# Nanobody variants against an aldolase from unclassified Alphaproteobacteria

Target sequence: MNGFTRRERAFEAKFLHDEELKFRINTKRNHLFGLWAAGLLGYKSEKAERYIAEVILADCQKTHEDDVLHKVLRDLKAAKIKISEHRIRKELGKCWEAACEMVMNDKEL

Starting nanobody (numbered sequentially, like the target): DVQLQESGGGLVQAGGSLRLSCAASGSTSSFINEGWWRQAPGKEREFVARIIAGVITQLADSVKGRFTISIDSAENTLALQMNRLKPEDTAVYYCFAEDWRYYWGQGTQVTVSS

Predicted structure:
């Protein structure tokens, strides 16, 4: 069963014209992306939650589209985690796809 | 399971003030997004205010300068201070919060008379 595929065209049109939908998807994407990065950094519990908040805030305060990516890249480099920028971008893309699906499945009455 | 409960609604004359509160139960205080929406009779639910990760506030243009959103650390509640109320602010006000899921309160009626 693939509910996402059936709604994909309507979702894309709505996304382009709905600022609240954009906010919800971006926030969820950064929630997921921050969790992934926190895992690589070895953060758990409250420390992981604090890091996720930092990632979300970086996106809200940015004037540049890649602020979230650049924050995570800097943090991973500072912690000497060996991972390519290409792999980090791929994960961000996965988080985007997951965020879209999660938000599309969240119905308001 | 998280449950949100609003309080502080009521009837007030235009130009008056009200303070809404929202208490969360069952929460570990890990909300990344929390705020207020409202719905007037016959209208769609509309955004009023939010706090992102406890740091960044956003307000709807229609309430900027009149409403203030905050987290009350003494009561551990989300608050909405509404000043210079207008009849068009009349609505049911809903608290919302987000962690991995979205949570909504039951709503509290605010009525602003002329």
């Amino acid at each position: 069963m693939n509910g996402f595929t059936r709604r994909e065209r309507a979702f894309e049109a709505k996304f382009l014209h709905d600022e609240e939908l954009k906010f919800r998807i971006n926030t969820k994407r950064n929630h997921l992306f921050g969790l992934w990065a926190a895992g690589l950094l070895g953060y758990k519990s409250e420390k992981a939650e604090r890091y996720i908040a930092e990632v979300i805030l970086a996106d809200c305060q940015k004037t540049h589209e890649d602020d979230v990516l650049h924050k995570v890249l800097r943090d991973l480099k500072a912690a000497k985690i060996k991972i390519s920028e290409h792999r980090i971008r791929k994960e961000l893309g996965k988080c985007w796809e997951a965020a879209c699906e999660m938000v599309m499945n969240d119905k308001e009455l | 399971d998280v449950q949100l409960q609003e309080s502080g609604g009521g009837l007030v004359q235009a130009g008056g003030s009200l303070r809404l509160s929202c208490a969360a139960s069952g929460s570990t205080s890990s909300f990344i997004n929390e705020g207020w929406w409202r719905q007037a009779p016959g209208k769609e639910r509309e955004f009023v205010a939010r706090i992102i990760a406890g740091v960044i506030t956003q307000l709807a243009d229609s309430v900027k300068g009149r409403f203030t959103i905050s987290i009350d650390s003494a009561e551990n509640t989300l608050a909405l201070q509404m000043n210079r109320l207008k009849p068009e602010d009349t609505a049911v006000y809903y608290c919302f919060a987000e962690d991995w899921r979205y949570y909504w309160g039951q709503g509290t009626q605010v009525t602003v008379s002329s």

All structures and binding changes described here are computational predictions, not measurements.

## The CDR2 and CDR3 contacts

The first variant, I52R, replaces a CDR2 isoleucine that rests against target Phe23 and Cys60. In its presence, predicted binding appears greatly diminished, and the binder cannot be placed reliably. A long, charged side chain probably suits this nonpolar surface poorly.

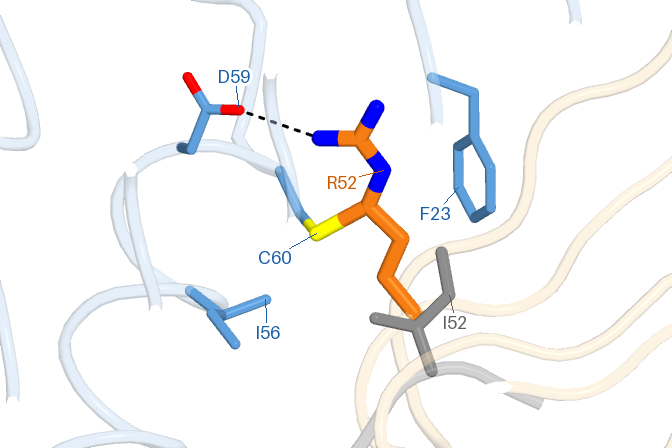
I52R near target Phe23 and Cys60, with the old side chain in gray, the new one in orange and target residues in blue. In every panel, a dashed line is a polar contact in that particular model; the discussion ignores those that don't recur across predictions.

In N33W+I56L+W100N, the original binder residues touch the target at Phe23 (Asn33), at Leu57, Cys60 and Gln61 (Ile56), and at Lys28, His31, Leu32 and Leu35 (Trp100). If tested, this variant should come out behind the parent sequence. Trp33 keeps its partner and Leu56 loses Gln61, while Asn100 only grazes Lys28. Losing the large ring is a plausible cause, though not an isolated one.

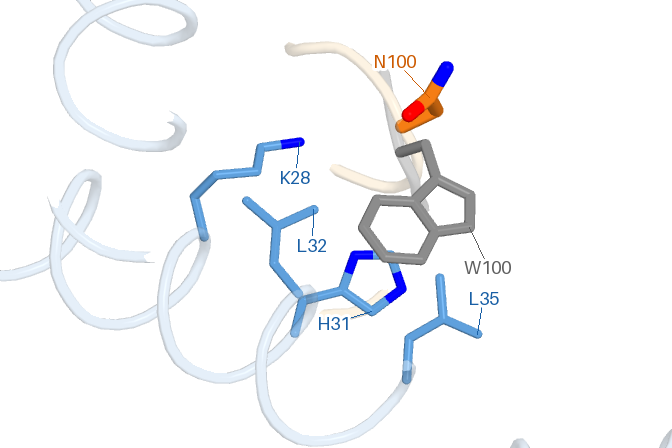
W100N near target Lys28, His31, Leu32 and Leu35.

A53D+W100F changes Trp100 again, along with binder Ala53, which lies against target Ala53 and Leu57. Modelled binding suffers badly. The nanobody docks differently, with Phe100 on target Glu19, Glu20 and Phe23, and Asp53 on target Ala53 and Ile56. An acid on a nonpolar patch may drive the change.

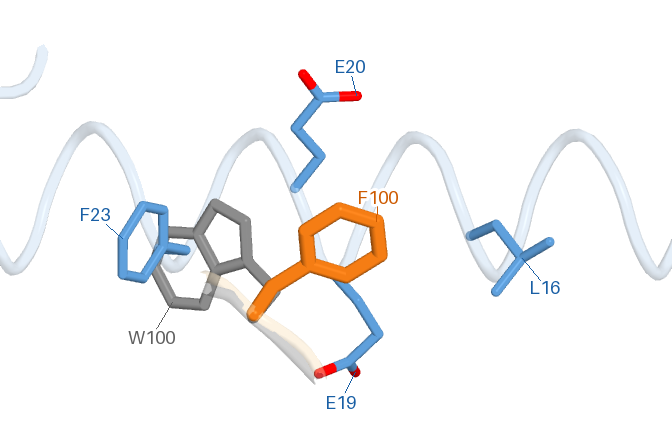
W100F near target Glu19, Glu20 and Phe23, with the old binder laid onto the new pose.

Consider D99R, at a CDR3 residue with backbone hydrogen bonds to target Lys28 and His31. It tends to improve predicted binding and joins the parent sequence. Arg99 keeps the same bonds, so the contacts do not explain the gain, although a positive charge may suit the acidic Glu49 on this face of the target.

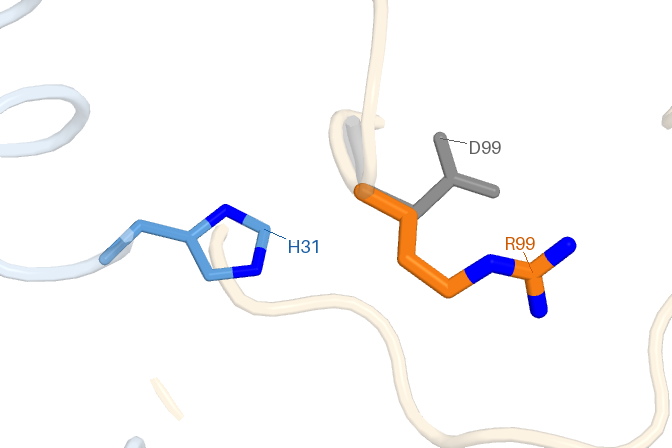
D99R beside target His31.

W100F now appears alone, where tryptophan touches target His31 and Leu35 and makes a backbone hydrogen bond with Lys28. Predicted binding appears unaffected, and the parent keeps Trp100. Phenylalanine preserves these contacts, and binder Tyr102 also reaches Lys28. A smaller aromatic ring seems sufficient, which casts suspicion on A53D in the earlier pair.

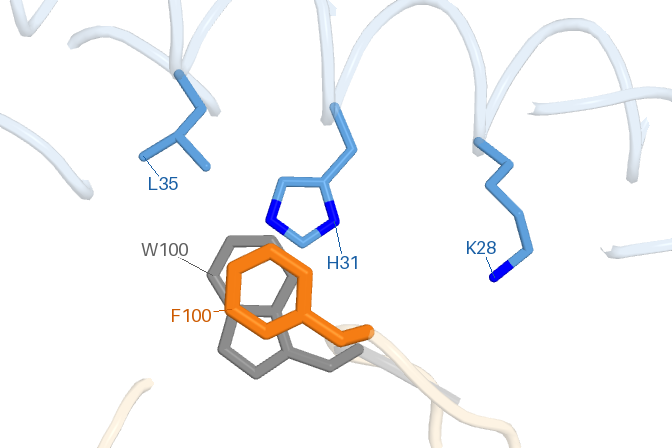
W100F near target Lys28, His31 and Leu35.

## Around target Phe23 and Ile56

R50G+I52R+R101P alters binder Arg50, which forms a salt bridge with target Glu20 and leans on Phe23, together with Ile52 and Arg101, the latter just brushing Lys28. This variant is expected to fall far behind the parent, and it yields no dependable binding mode. I52R could suffice to explain this, so the costs of the lost salt bridge and the proline remain unresolved.

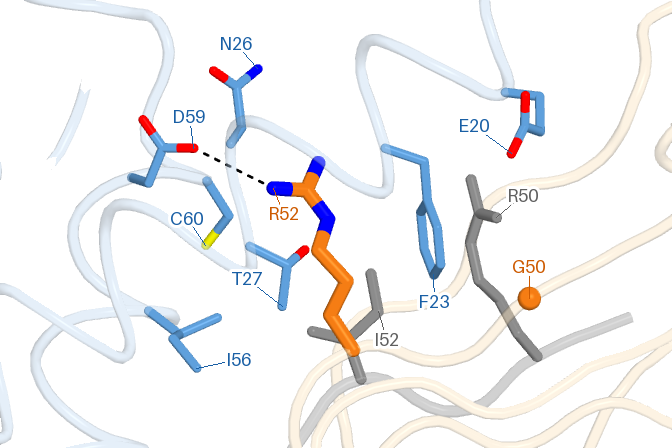
I52R and R50G near target Glu20, Phe23 and Cys60.

S29G+I32G+F96W involves binder Ser29, in faint contact with target Glu49; Ile32, set against Thr27, His31 and Ile56; and Phe96, which has no consistent partner. The combination severely hurts computed binding and leaves the complex uncertain. Glycines strip away side-chain contact and may loosen CDR1, but the bulkier Trp96 could also contribute.

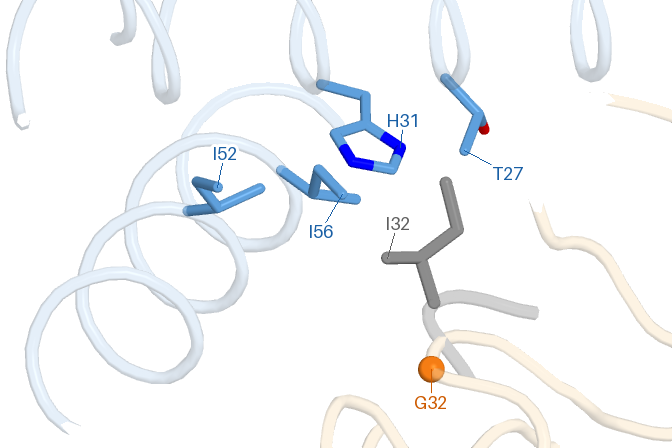
I32G near target Thr27, His31 and Ile56.

Consider R50N+I52M, at two CDR2 residues that share target Phe23 and also reach Glu20 and Cys60, respectively. Predicted binding worsens sharply, with no trustworthy placement of the binder. Asparagine cannot form the salt bridge, and flexible methionine may fit less snugly than isoleucine. Either could be responsible.

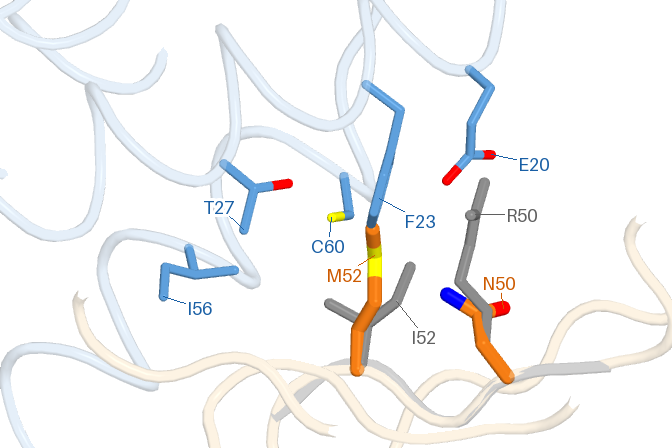
I52M and R50N near target Glu20, Phe23 and Cys60, with the variant laid onto the earlier design's pose.

I52R returns alone, again replacing the isoleucine on target Phe23 and Cys60, but in the parent carrying Arg99. Predicted binding appears much diminished. This time a complex is modelled, and Arg52 reaches both partners. Elsewhere, binder Glu98 trades target Lys28 for Arg24, and contacts with Gln61 and Glu108 disappear. Touching the same residues probably does not offset placing a charge among them.

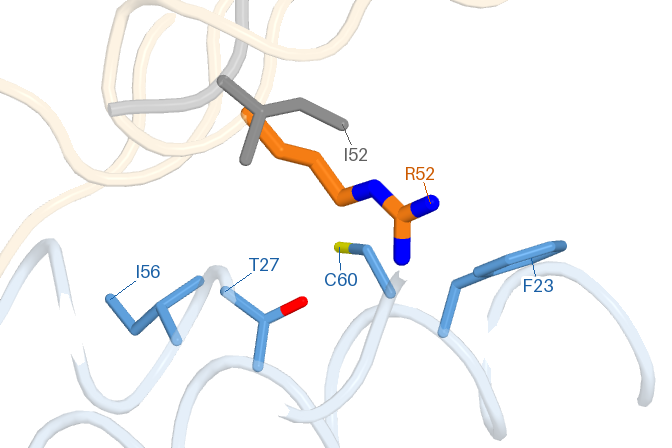
I52R near target Phe23, Thr27, Ile56 and Cys60.

A53S adds a hydroxyl to the binder alanine facing target Ala53 and Leu57. If tested, it should come out level with the parent, and it is not carried forward. Ser53 keeps both contacts, although binder Trp104 loses target Glu108. A small, uncharged polar group seems tolerable here.

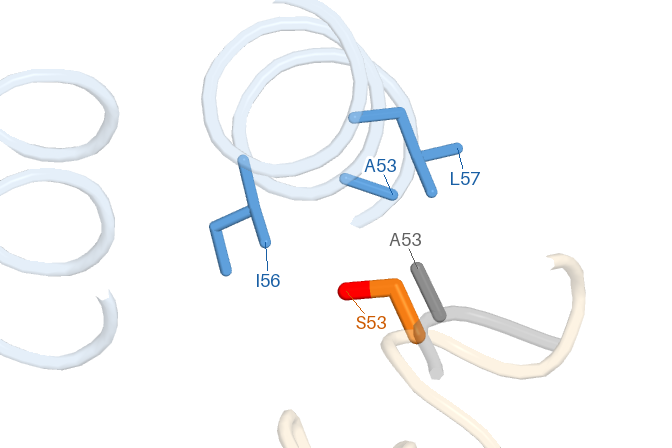
A53S near target Ala53, Ile56 and Leu57.

## The Leu57 patch and the Arg24 region

N33V+A53V+Y102M changes binder residues that touch target Phe23 (Asn33), Ala53 and Leu57 (Ala53), and Arg24 (Tyr102). The combination helps computed binding, and all three mutations enter the parent. Val33 stays on Phe23, Val53 additionally reaches target Ile56, and Met102 keeps Arg24 while adding a backbone hydrogen bond with Asp106. Binder Glu98 gains a salt bridge with Arg24 but nears the like-charged Asp106, and contacts with target Thr27 and Gln61 lapse. Fuller nonpolar coverage may help, but no single mutation can be credited.

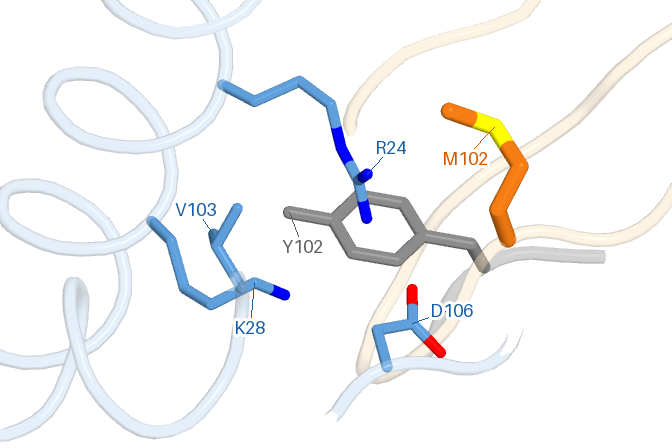
Y102M near target Arg24, Lys28 and Asp106.

Consider I32V+V55L, which shortens the binder side chain on target His31 and Ile56 and lengthens the one on Leu57. Predicted binding worsens greatly. Both new residues keep their partners, yet binder Arg99 loses the His31 contact and Glu49 salt bridge that it has in the current parent. Even conservative size changes may disturb a neighbouring loop, although the responsible mutation is unclear.

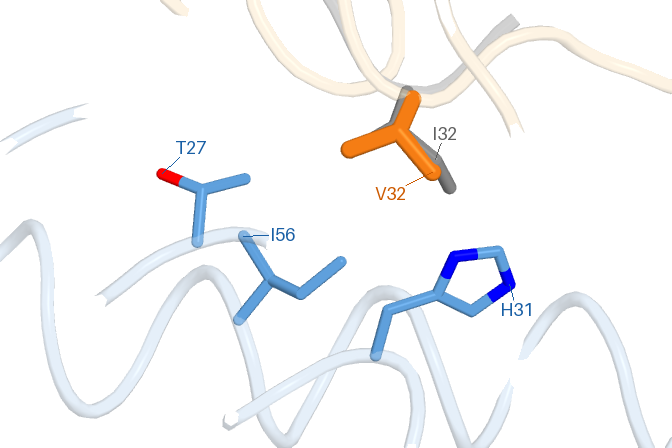
I32V near target Thr27, His31 and Ile56.

I56Y+M102R replaces binder Ile56, on target Leu57 and Cys60, and Met102, which meets Arg24 and Asp106. In its presence, predicted binding appears enhanced, and this becomes the parent. Tyr56 gives up Leu57 but touches Cys60 and hydrogen-bonds to its backbone. Arg102 retains the methionine's contacts and adds a salt bridge with target Glu20, despite lying close to the positive Arg24. Either new polar interaction could underlie the gain.

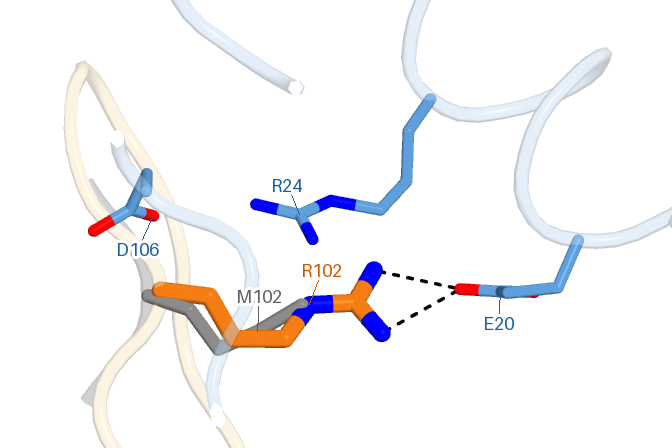
M102R near target Glu20, Arg24 and Asp106.

V53D replaces the binder valine lying against target Ala53, Ile56 and Leu57. It is expected to finish well behind the parent. Asp53 loses target Ile56, and binder Arg99 rearranges, its backbone hydrogen bond moving from Lys28 to His31. Since serine is tolerated in an earlier parent, the likely problem is burying a charge rather than polarity itself.

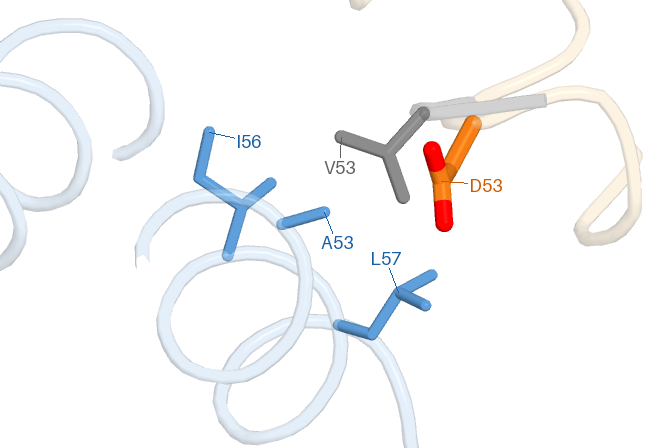
V53D near target Ala53, Ile56 and Leu57.

## The salt bridges and flanking loops

R50V+V55I alters binder Arg50, paired with target Glu20 and touching Phe23, and Val55, on Leu57. Modelled binding drops steeply. Ile55 keeps Leu57, but Val50 has no salt bridge and scarcely reaches Phe23. Binder Val33 also loses Phe23, while Tyr56 moves onto it and forfeits its hydrogen bond. Framework Phe47 now meets Glu20. Removing Arg50 plausibly unsettles this region, although V55I may contribute.

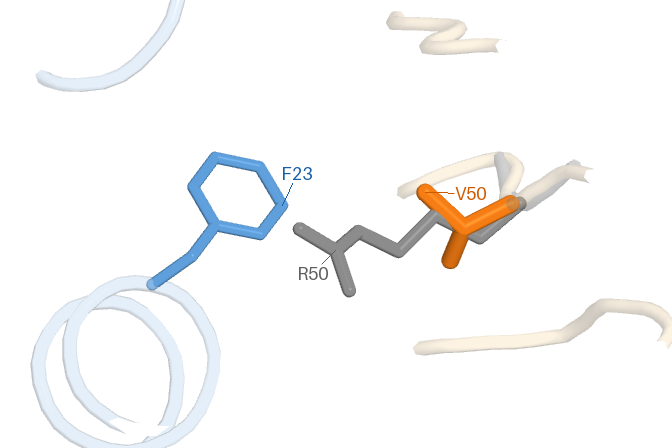
R50V near target Phe23, with the old binder laid onto the new pose.

Consider R50I+E98Q, which neutralizes both Arg50 and Glu98, the CDR3 residue that bridges target Arg24 and Lys28 while sitting near Asp106. Predicted binding is far worse, and no reliable complex emerges. Losing charge pairs on both loops probably outweighs any relief of repulsion from Asp106.

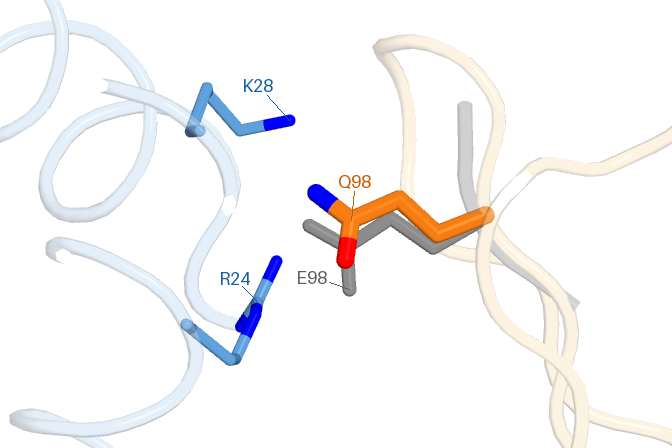
E98Q near target Arg24 and Lys28, with the variant laid onto the earlier design's pose.

I32Q+Y56F changes binder Ile32, on target His31 and Ile56, and Tyr56, hydrogen-bonded to the Cys60 backbone. Predicted binding appears strongly diminished. The nanobody shifts, with Gln32 keeping the same neighbours and Phe56 still touching Cys60 but lacking the hydrogen bond. The missing hydroxyl and the polar amide on a largely nonpolar site are both plausible causes.

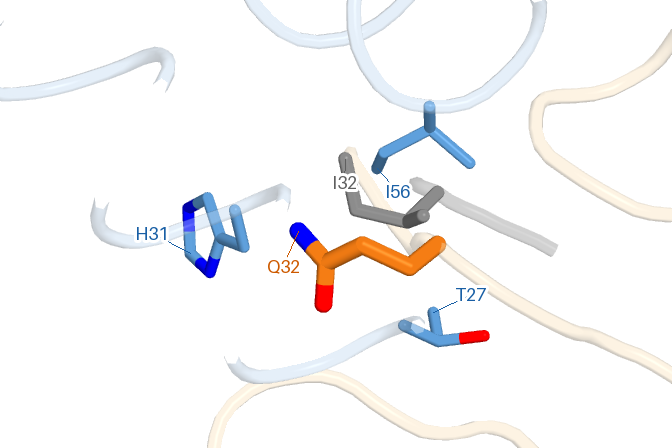
I32Q near target Thr27, His31 and Ile56.

E98Y changes only the binder glutamate that pairs with target Arg24 and Lys28. If tested, it should come out far behind the parent, and its position on the target is uncertain. A bulky, neutral ring cannot replace the salt bridges and may also crowd the site.

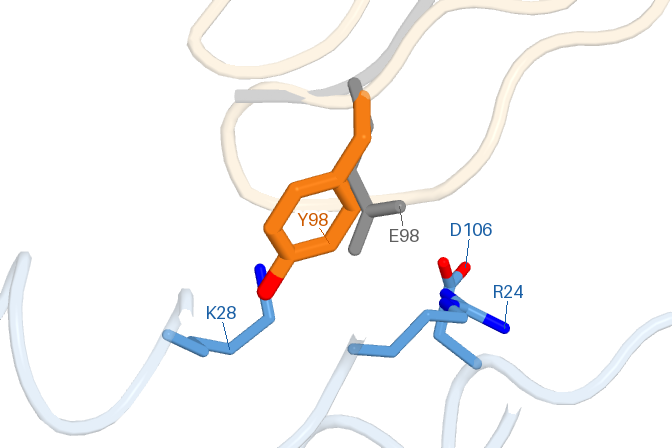
E98Y near target Arg24, Lys28 and Asp106, with the variant laid onto the earlier design's pose.

## The interface as a whole

The best design carries N33V+A53V+I56Y+D99R+Y102R. It is predicted to bind far better than the starting nanobody, with a confidently modelled interface.

Final sequence: DVQLQESGGGLVQAGGSLRLSCAASGSTSSFIVEGWWRQAPGKEREFVARIIVGVYTQLADSVKGRFTISIDSAENTLALQMNRLKPEDTAVYYCFAERWRRYWGQGTQVTVSS

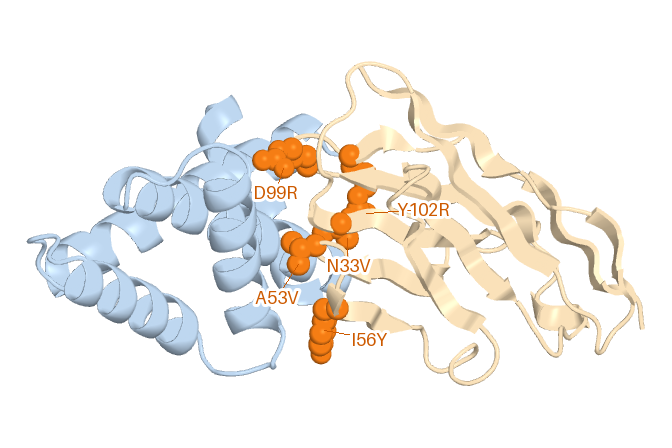
The final complex, with the target in pale blue, the binder in pale orange and side chains that differ from the start as orange spheres.

The predictions favor nonpolar side chains over the helical surface formed by target Phe23, Ala53, Ile56, Leu57 and Cys60. Binder Ile32, Val33, Ile52, Val53 and Val55 supply these, and Tyr56 adds a hydroxyl for the Cys60 backbone. An aromatic residue at binder position 100, tryptophan or phenylalanine, suits target His31 and Leu35.

Around this surface, they favor complementary charges: binder Arg50 and Arg102 for target Glu20, Glu98 for Arg24 and Lys28, Arg99 for Glu49, and Arg101 for Asp106. Single mutations directly support arginine at 99 and glutamate at 98, whereas the evidence for the other charges is indirect.

The clearest changes to avoid are arginine at binder position 52, aspartate at 53 and tyrosine at 98. Every variant that replaces Arg50, Ile32 or Val55 is also predicted to bind much more weakly, although each carries other mutations too.